Q: Profilin from Pseudomonas ends in a tyrosine, which a nanobody is modelled to bind along with residues from the helices at both ends of the chain. The target sequence is: MSWQAYVDNNLVGTGFVSQGAILGLDGSTWASSPGLCIAPDQIKPVADGLAGILDLGELLKKGLTVNFKKYLVVSPPDSKIITGRGYGDGIVITKTKHSIIVGFHYDSMAPGKCASAVEKLADELIELGY
The starting nanobody is: QVQLQESGGGLVQSGGSLRLSCAASRNVSRLQGAGWYRQAPGNQRELVASILFSGITNYVDSVKGRFTISRDIAENTVYLQMNSLNPEDTAVYYCKGLFWRRGSSDLYWGKGTQVTVSS

Predicted complex (target, then binder):
């Protein structure tokens, strides 16, 4: 699968992302690291909020549930990249023109480097028209 | 470092066809995606077509149905078949490639190839 190569190489292969996923804007999984279970109803509202379709302010203040875990949002409200802190790990979410990119990192990993890896992949795909 | 070389440009009459090629060094790592861009005099460089490693393609409206992007993964080569050319397609055409190497990815530009369509 071709989308899996982006997860495996451009996210996990950087060494700054413990697990990653690429999803369609409808929340369907195109590729993911083993063991992730990201439901469409968990992730699609976040993507809609990043796209300006929904106001996520109160939901983001209360936190996100992704992959059966709750994350407190720590990014600024108008950020194009949502970052959150959970118990023992962190999450980064952003979108491209046609997809959602999610990266996770352990507490022992640098959150900023995970966010940079996720953002870099998103920017490269957007540059190519995706 | 990745080196990209375009070829196949030239002069063609209106209604004609050209096939552009963009070849990358085989010693560079994996091609993850590529695009063809063009720049006419006095204009900004614009995306024309792109292709991901998966074979998913994207085209701007002005070339849909006339241009076809493809790639040969084994040869690290990207192609643009341009049919039904008209003078408005006259431009320098650039290849841009996304490559994964040494735990990182980067985008690289080719040097460009001139396409001139006469009436």
How should the outcomes be read?

A: Every structure and binding verdict here comes from computation, not experiment. Numbering is sequential along each chain, with no antibody scheme. Mutations are always in the binder, and each variant is built on and compared with the best design so far.

Q: What do p.Gly33Tyr and p.Leu52Ala do together?

A: They bring a large predicted loss, with no reliable pose. In CDR1, Gly33 grazes target Tyr6 and Leu128, where a ring may not fit. In CDR2, Leu52 rests against target Trp3 and Tyr130, which alanine would cover poorly. Either could be responsible.

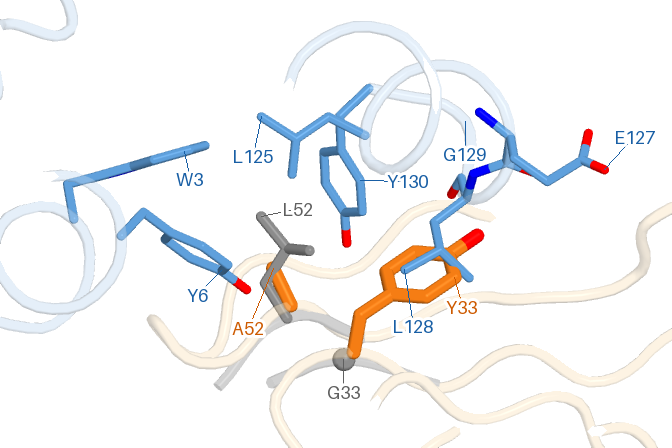
Overlaid on the earlier pose, p.Gly33Tyr and p.Leu52Ala appear with target Trp3, Tyr6, Leu128 and Tyr130 (old side chains gray, new orange, target blue). In every panel, a dashed line is a polar contact in that particular model; only those that persist from model to model count as bonds in the text.

Q: And p.Ser50Asp with p.Ser54Arg, both in CDR2?

A: The pair is expected to hurt badly, and no dependable pose emerges. Ser50 hydrogen-bonds to the backbone of target Leu128 and lies against that residue, probably an awkward place for a charge. Arginine also adds bulk where Ser54 meets target Ser2.

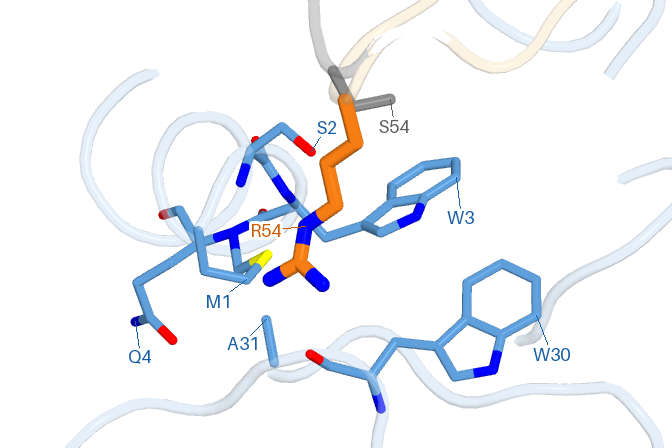
The p.Ser54Arg mutation is overlaid on the earlier pose with target Met1, Ser2 and Trp3.

Q: How does p.Ser105Asn fare in CDR3?

A: It underperforms severely in silico. Ser105 hydrogen-bonds to target Asn10 and Glu124, and through its backbone to Lys120. Asparagine is polar too, but may be too long for that arrangement; the complex no longer models convincingly.

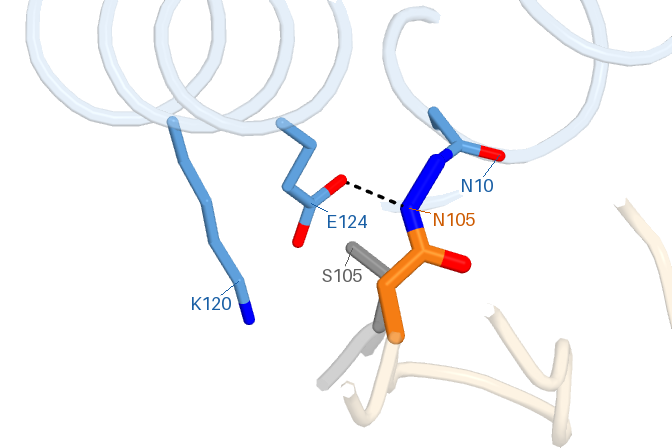
The p.Ser105Asn mutation is shown with target Asn10, Lys120 and Glu124.

Q: What about p.Leu98Asn, in the same loop?

A: That is a large predicted loss, leaving the pose uncertain. Leu98 lies against target Glu124 and Leu128. An amide of similar size presumably cannot replace that nonpolar surface.

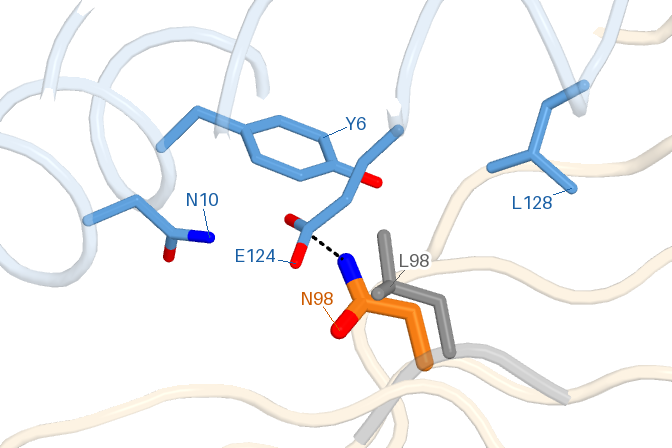
Target Tyr6, Asn10, Glu124 and Leu128 accompany p.Leu98Asn.

Q: What comes of p.Phe53Met in CDR2?

A: It is expected to help, and becomes the best design so far. Phe53 only brushes target Ser2 and Tyr6, and methionine only Tyr6, so local contacts hardly explain it. Elsewhere, binder Asn58 gains a backbone hydrogen bond to target Tyr130.

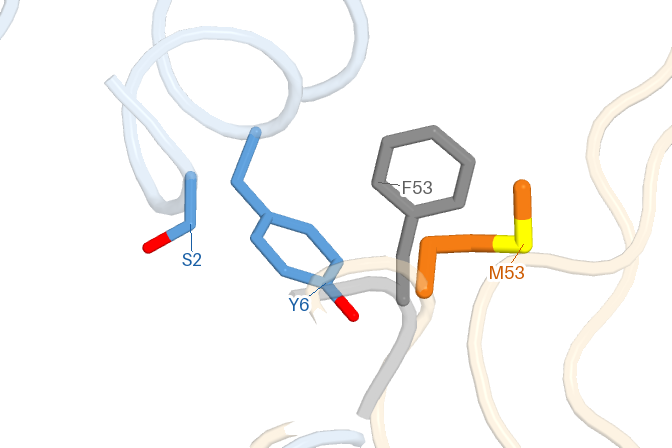
The p.Phe53Met mutation appears with target Ser2 and Tyr6.

Q: And p.Leu107Phe in CDR3?

A: A predicted gain, so it is carried forward. In the preceding model, leucine touches target Glu124 and Glu127; the broader ring also reaches Leu128, plausibly covering the helix better. Binder Tyr37, in the framework, adds a hydrogen bond to Glu127, and Met53 settles against target Met1.

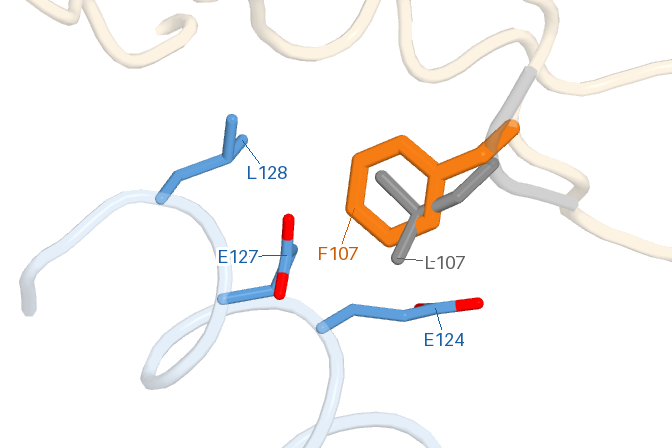
Target Glu124, Glu127 and Leu128 are drawn with p.Leu107Phe.

Q: What happens with p.Val28Gly and p.Ser54Pro?

A: This variant outperforms in silico, and both mutations stay. CDR1 position 28 has no stable target contact either way. Proline gives up serine's contact with target Ser2 and just skims Met1. However, binder Gln32 now meets Met1 and Met53 reaches Ser2 and Trp3, while Ile56 leaves Trp3. Altered loop shape could explain this, though neither mutation is isolated.

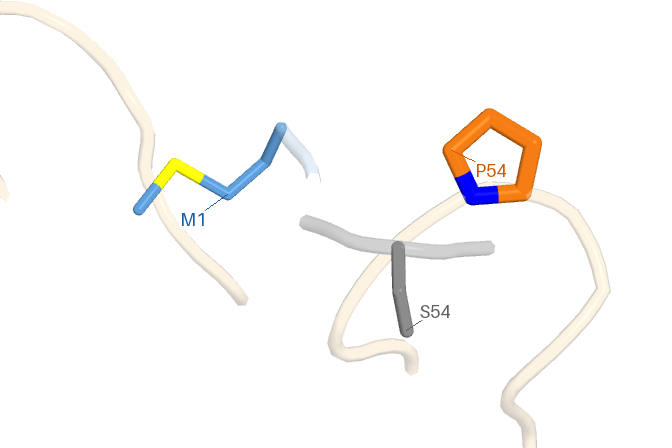
The p.Ser54Pro mutation is shown with target Met1, the old binder laid onto the new pose.

Q: How about p.Pro54Leu with p.Ile56Val, in CDR2?

A: Together they are expected to hurt. Leu54 gains target Ser2, Trp3 and Tyr6, but Met53 loses those same residues, suggesting the neighbours compete for one patch. Valine keeps isoleucine's contact with target Tyr130, and binder Leu98 gains one with Leu128.

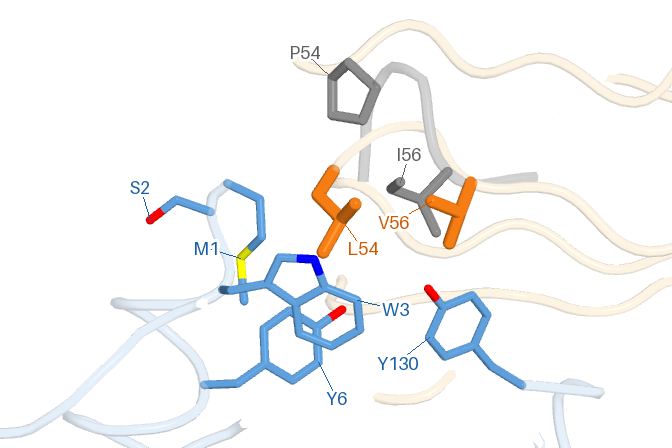
Both p.Pro54Leu and p.Ile56Val appear with target Met1, Ser2, Trp3, Tyr6 and Tyr130.

Q: What does p.Ser50Tyr do?

A: The predicted loss is large, with no trustworthy pose. Serine fits against target Leu128 and bonds to its backbone. Tyrosine's hydroxyl sits beyond a bulky ring, so this spot probably needs something small.

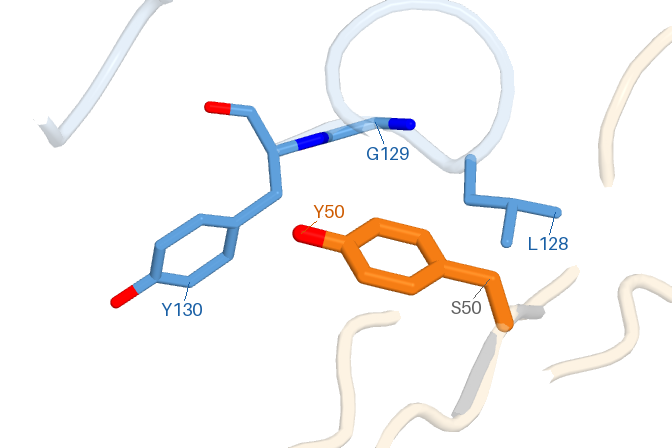
Overlaid on the earlier pose, p.Ser50Tyr is shown with target Leu128, Gly129 and Tyr130.

Q: And p.Met53Phe with p.Arg101Ile?

A: The combination underperforms in silico. Met53 spans target Met1, Ser2, Trp3 and Tyr6; phenylalanine keeps only Tyr6, adding a backbone hydrogen bond there. Binder Pro54 moves onto Ser2, Trp3 and Tyr6, and Gln32 loses Met1. Flexible methionine may fit this patch better, though CDR3 position 101 could matter despite having no lasting contact in either form.

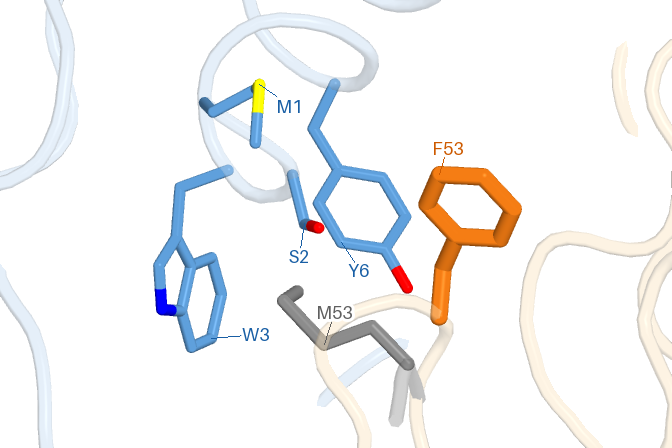
Target Met1, Ser2, Trp3 and Tyr6 are drawn with p.Met53Phe.

Q: What of p.Ser50Asp, p.Pro54Thr and p.Leu98Ala together?

A: They are expected to hurt greatly, and the pose becomes unreliable. Aspartate again replaces the serine bonded to target Leu128, threonine replaces a proline grazing Met1, and alanine shortens the leucine lying on Glu124. Their effects cannot be separated.

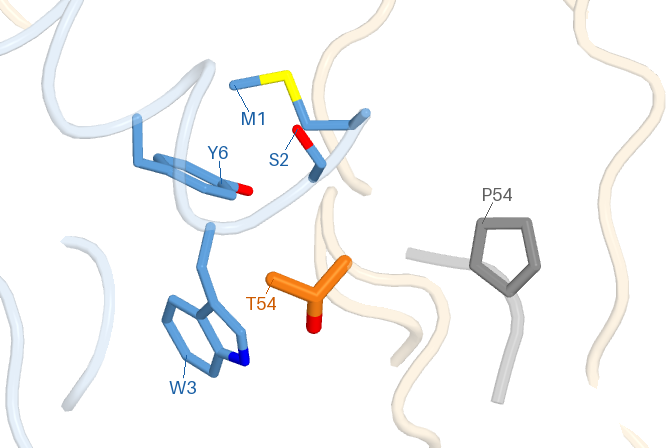
The p.Pro54Thr mutation is overlaid on the earlier pose with target Met1, Ser2, Trp3 and Tyr6.

Q: How do p.Leu52Met and p.Ser105Gln fare?

A: They give a large predicted loss, without a credible pose. Leu52 nestles among target Trp3, Leu125, Leu128 and Tyr130, a hydrophobic cluster that unbranched methionine may fill differently. Glutamine, like asparagine earlier, may be too long where Ser105 bonds to target Lys120 and Glu124.

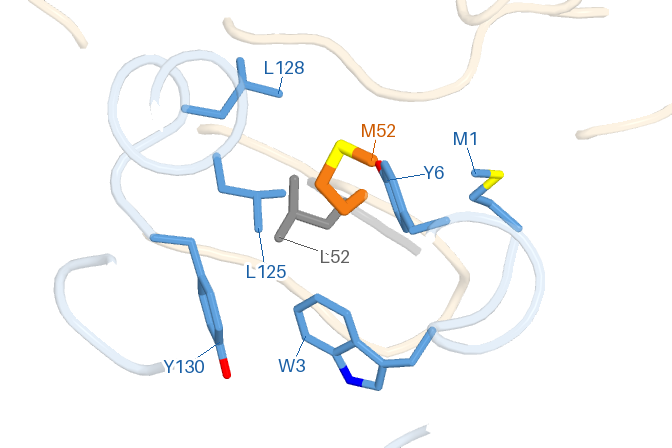
Overlaid on the earlier pose, p.Leu52Met appears with target Trp3, Tyr6, Leu125, Leu128 and Tyr130.

Q: What about p.Met53Ser with p.Ile56Val?

A: In silico, this variant underperforms by a wide margin. Ser53 touches target Met1 and bonds to its backbone, but gives up Ser2, Trp3 and Tyr6. Val56 adds a backbone hydrogen bond to target Tyr130, and binder Asn58 gains contacts with Gly129 and Tyr130. These apparently cannot offset the lost methionine packing.

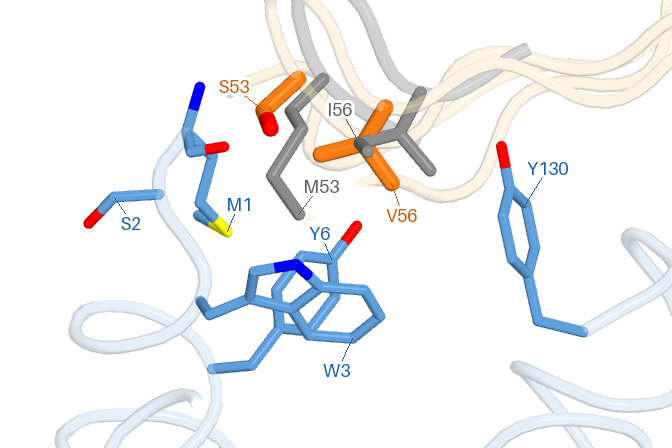
Target Met1, Ser2, Trp3, Tyr6 and Tyr130 accompany p.Met53Ser and p.Ile56Val.

Q: And p.Ile56Val with p.Ser104Thr and p.Asp106Asn?

A: The three are expected to help, giving a new best design so far. Val56 stays against target Tyr130 and adds a backbone hydrogen bond. In CDR3, Thr104 loses serine's hydrogen bond to target Lys120, while position 106 merely brushes Lys120 before and after. Removing a negative charge may suit this acidic helix, since Asp106 lies near target Glu124 in the starting model, but no single mutation can take the credit.

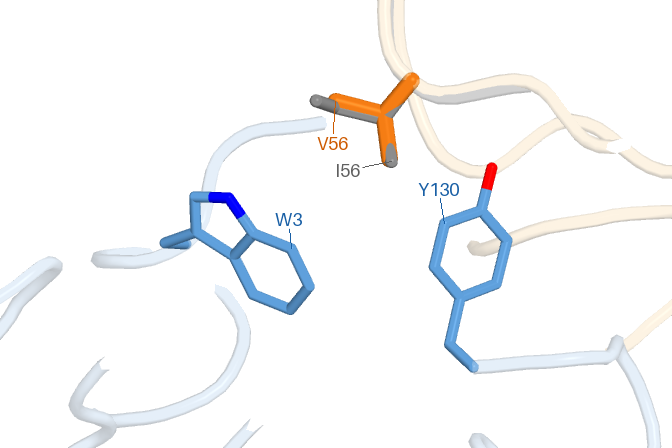
The p.Ile56Val mutation is shown with target Trp3 and Tyr130.

Q: What results from p.Gln32Asn and p.Leu52Ile?

A: A predicted loss. In CDR1, Asn32 retains glutamine's contacts with target Met1, Tyr6 and Asn10. Ile52 keeps leucine's hydrophobic partners and adds packing and a backbone hydrogen bond with Tyr6. The contacts do not explain the decline.

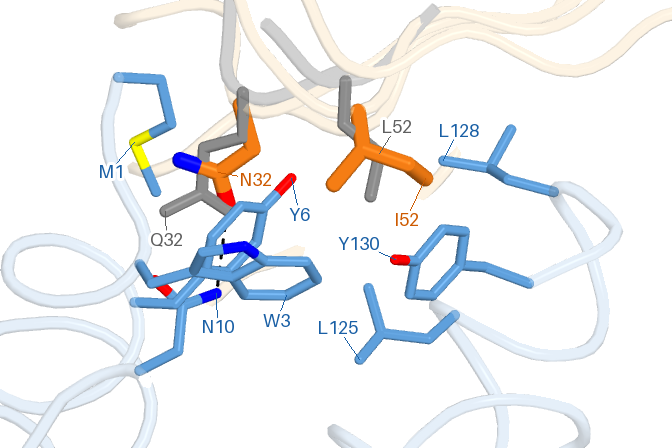
Both p.Gln32Asn and p.Leu52Ile appear with target Met1, Trp3, Tyr6, Asn10, Leu128 and Tyr130.

Q: Which design comes out best overall?

A: The one carrying p.Val28Gly, p.Phe53Met, p.Ser54Pro, p.Ile56Val, p.Ser104Thr, p.Asp106Asn and p.Leu107Phe. It far outperforms the start in silico, with a confidently modelled interface. Its sequence is: QVQLQESGGGLVQSGGSLRLSCAASRNGSRLQGAGWYRQAPGNQRELVASILMPGVTNYVDSVKGRFTISRDIAENTVYLQMNSLNPEDTAVYYCKGLFWRRGTSNFYWGKGTQVTVSS

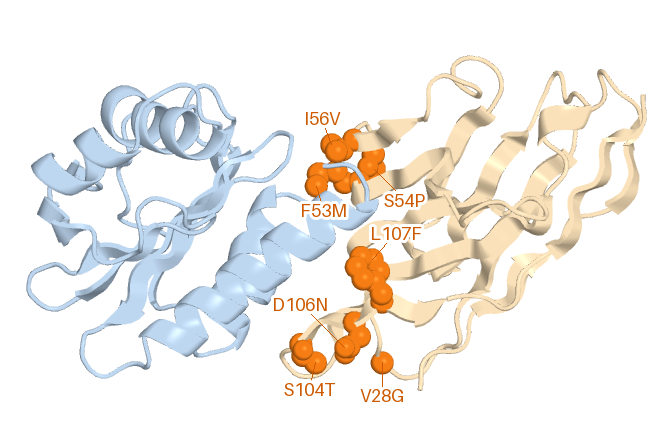
The final complex shows the target in pale blue, the binder in pale orange and the changed side chains as orange spheres.

Q: What does this target want from a binder?

A: The predictions favor nonpolar coverage of both chain ends. That means binder Leu52 among target Trp3, Leu125, Leu128 and Tyr130, flexible Met53 across Met1, Ser2, Trp3 and Tyr6, and Leu98 and aromatic Phe107 on the C-terminal helix.

Small serines at binder positions 50 and 105 supply hydrogen bonds to target Leu128 and Glu124. Binder Lys96 forms a salt bridge with target Glu127, which Tyr37 also bonds to, while the backbone of binder residues 56 to 58 holds Tyr130. Binder Gln32 and Trp100 meet the N-terminal helix around Asn10.

The predictions argue against enlarging either serine or making position 98 polar. Less certainly, because those mutations come in combinations, they discourage replacing Leu52, shrinking Met53 or crowding it from position 54. Extra contacts alone do not guarantee a predicted gain.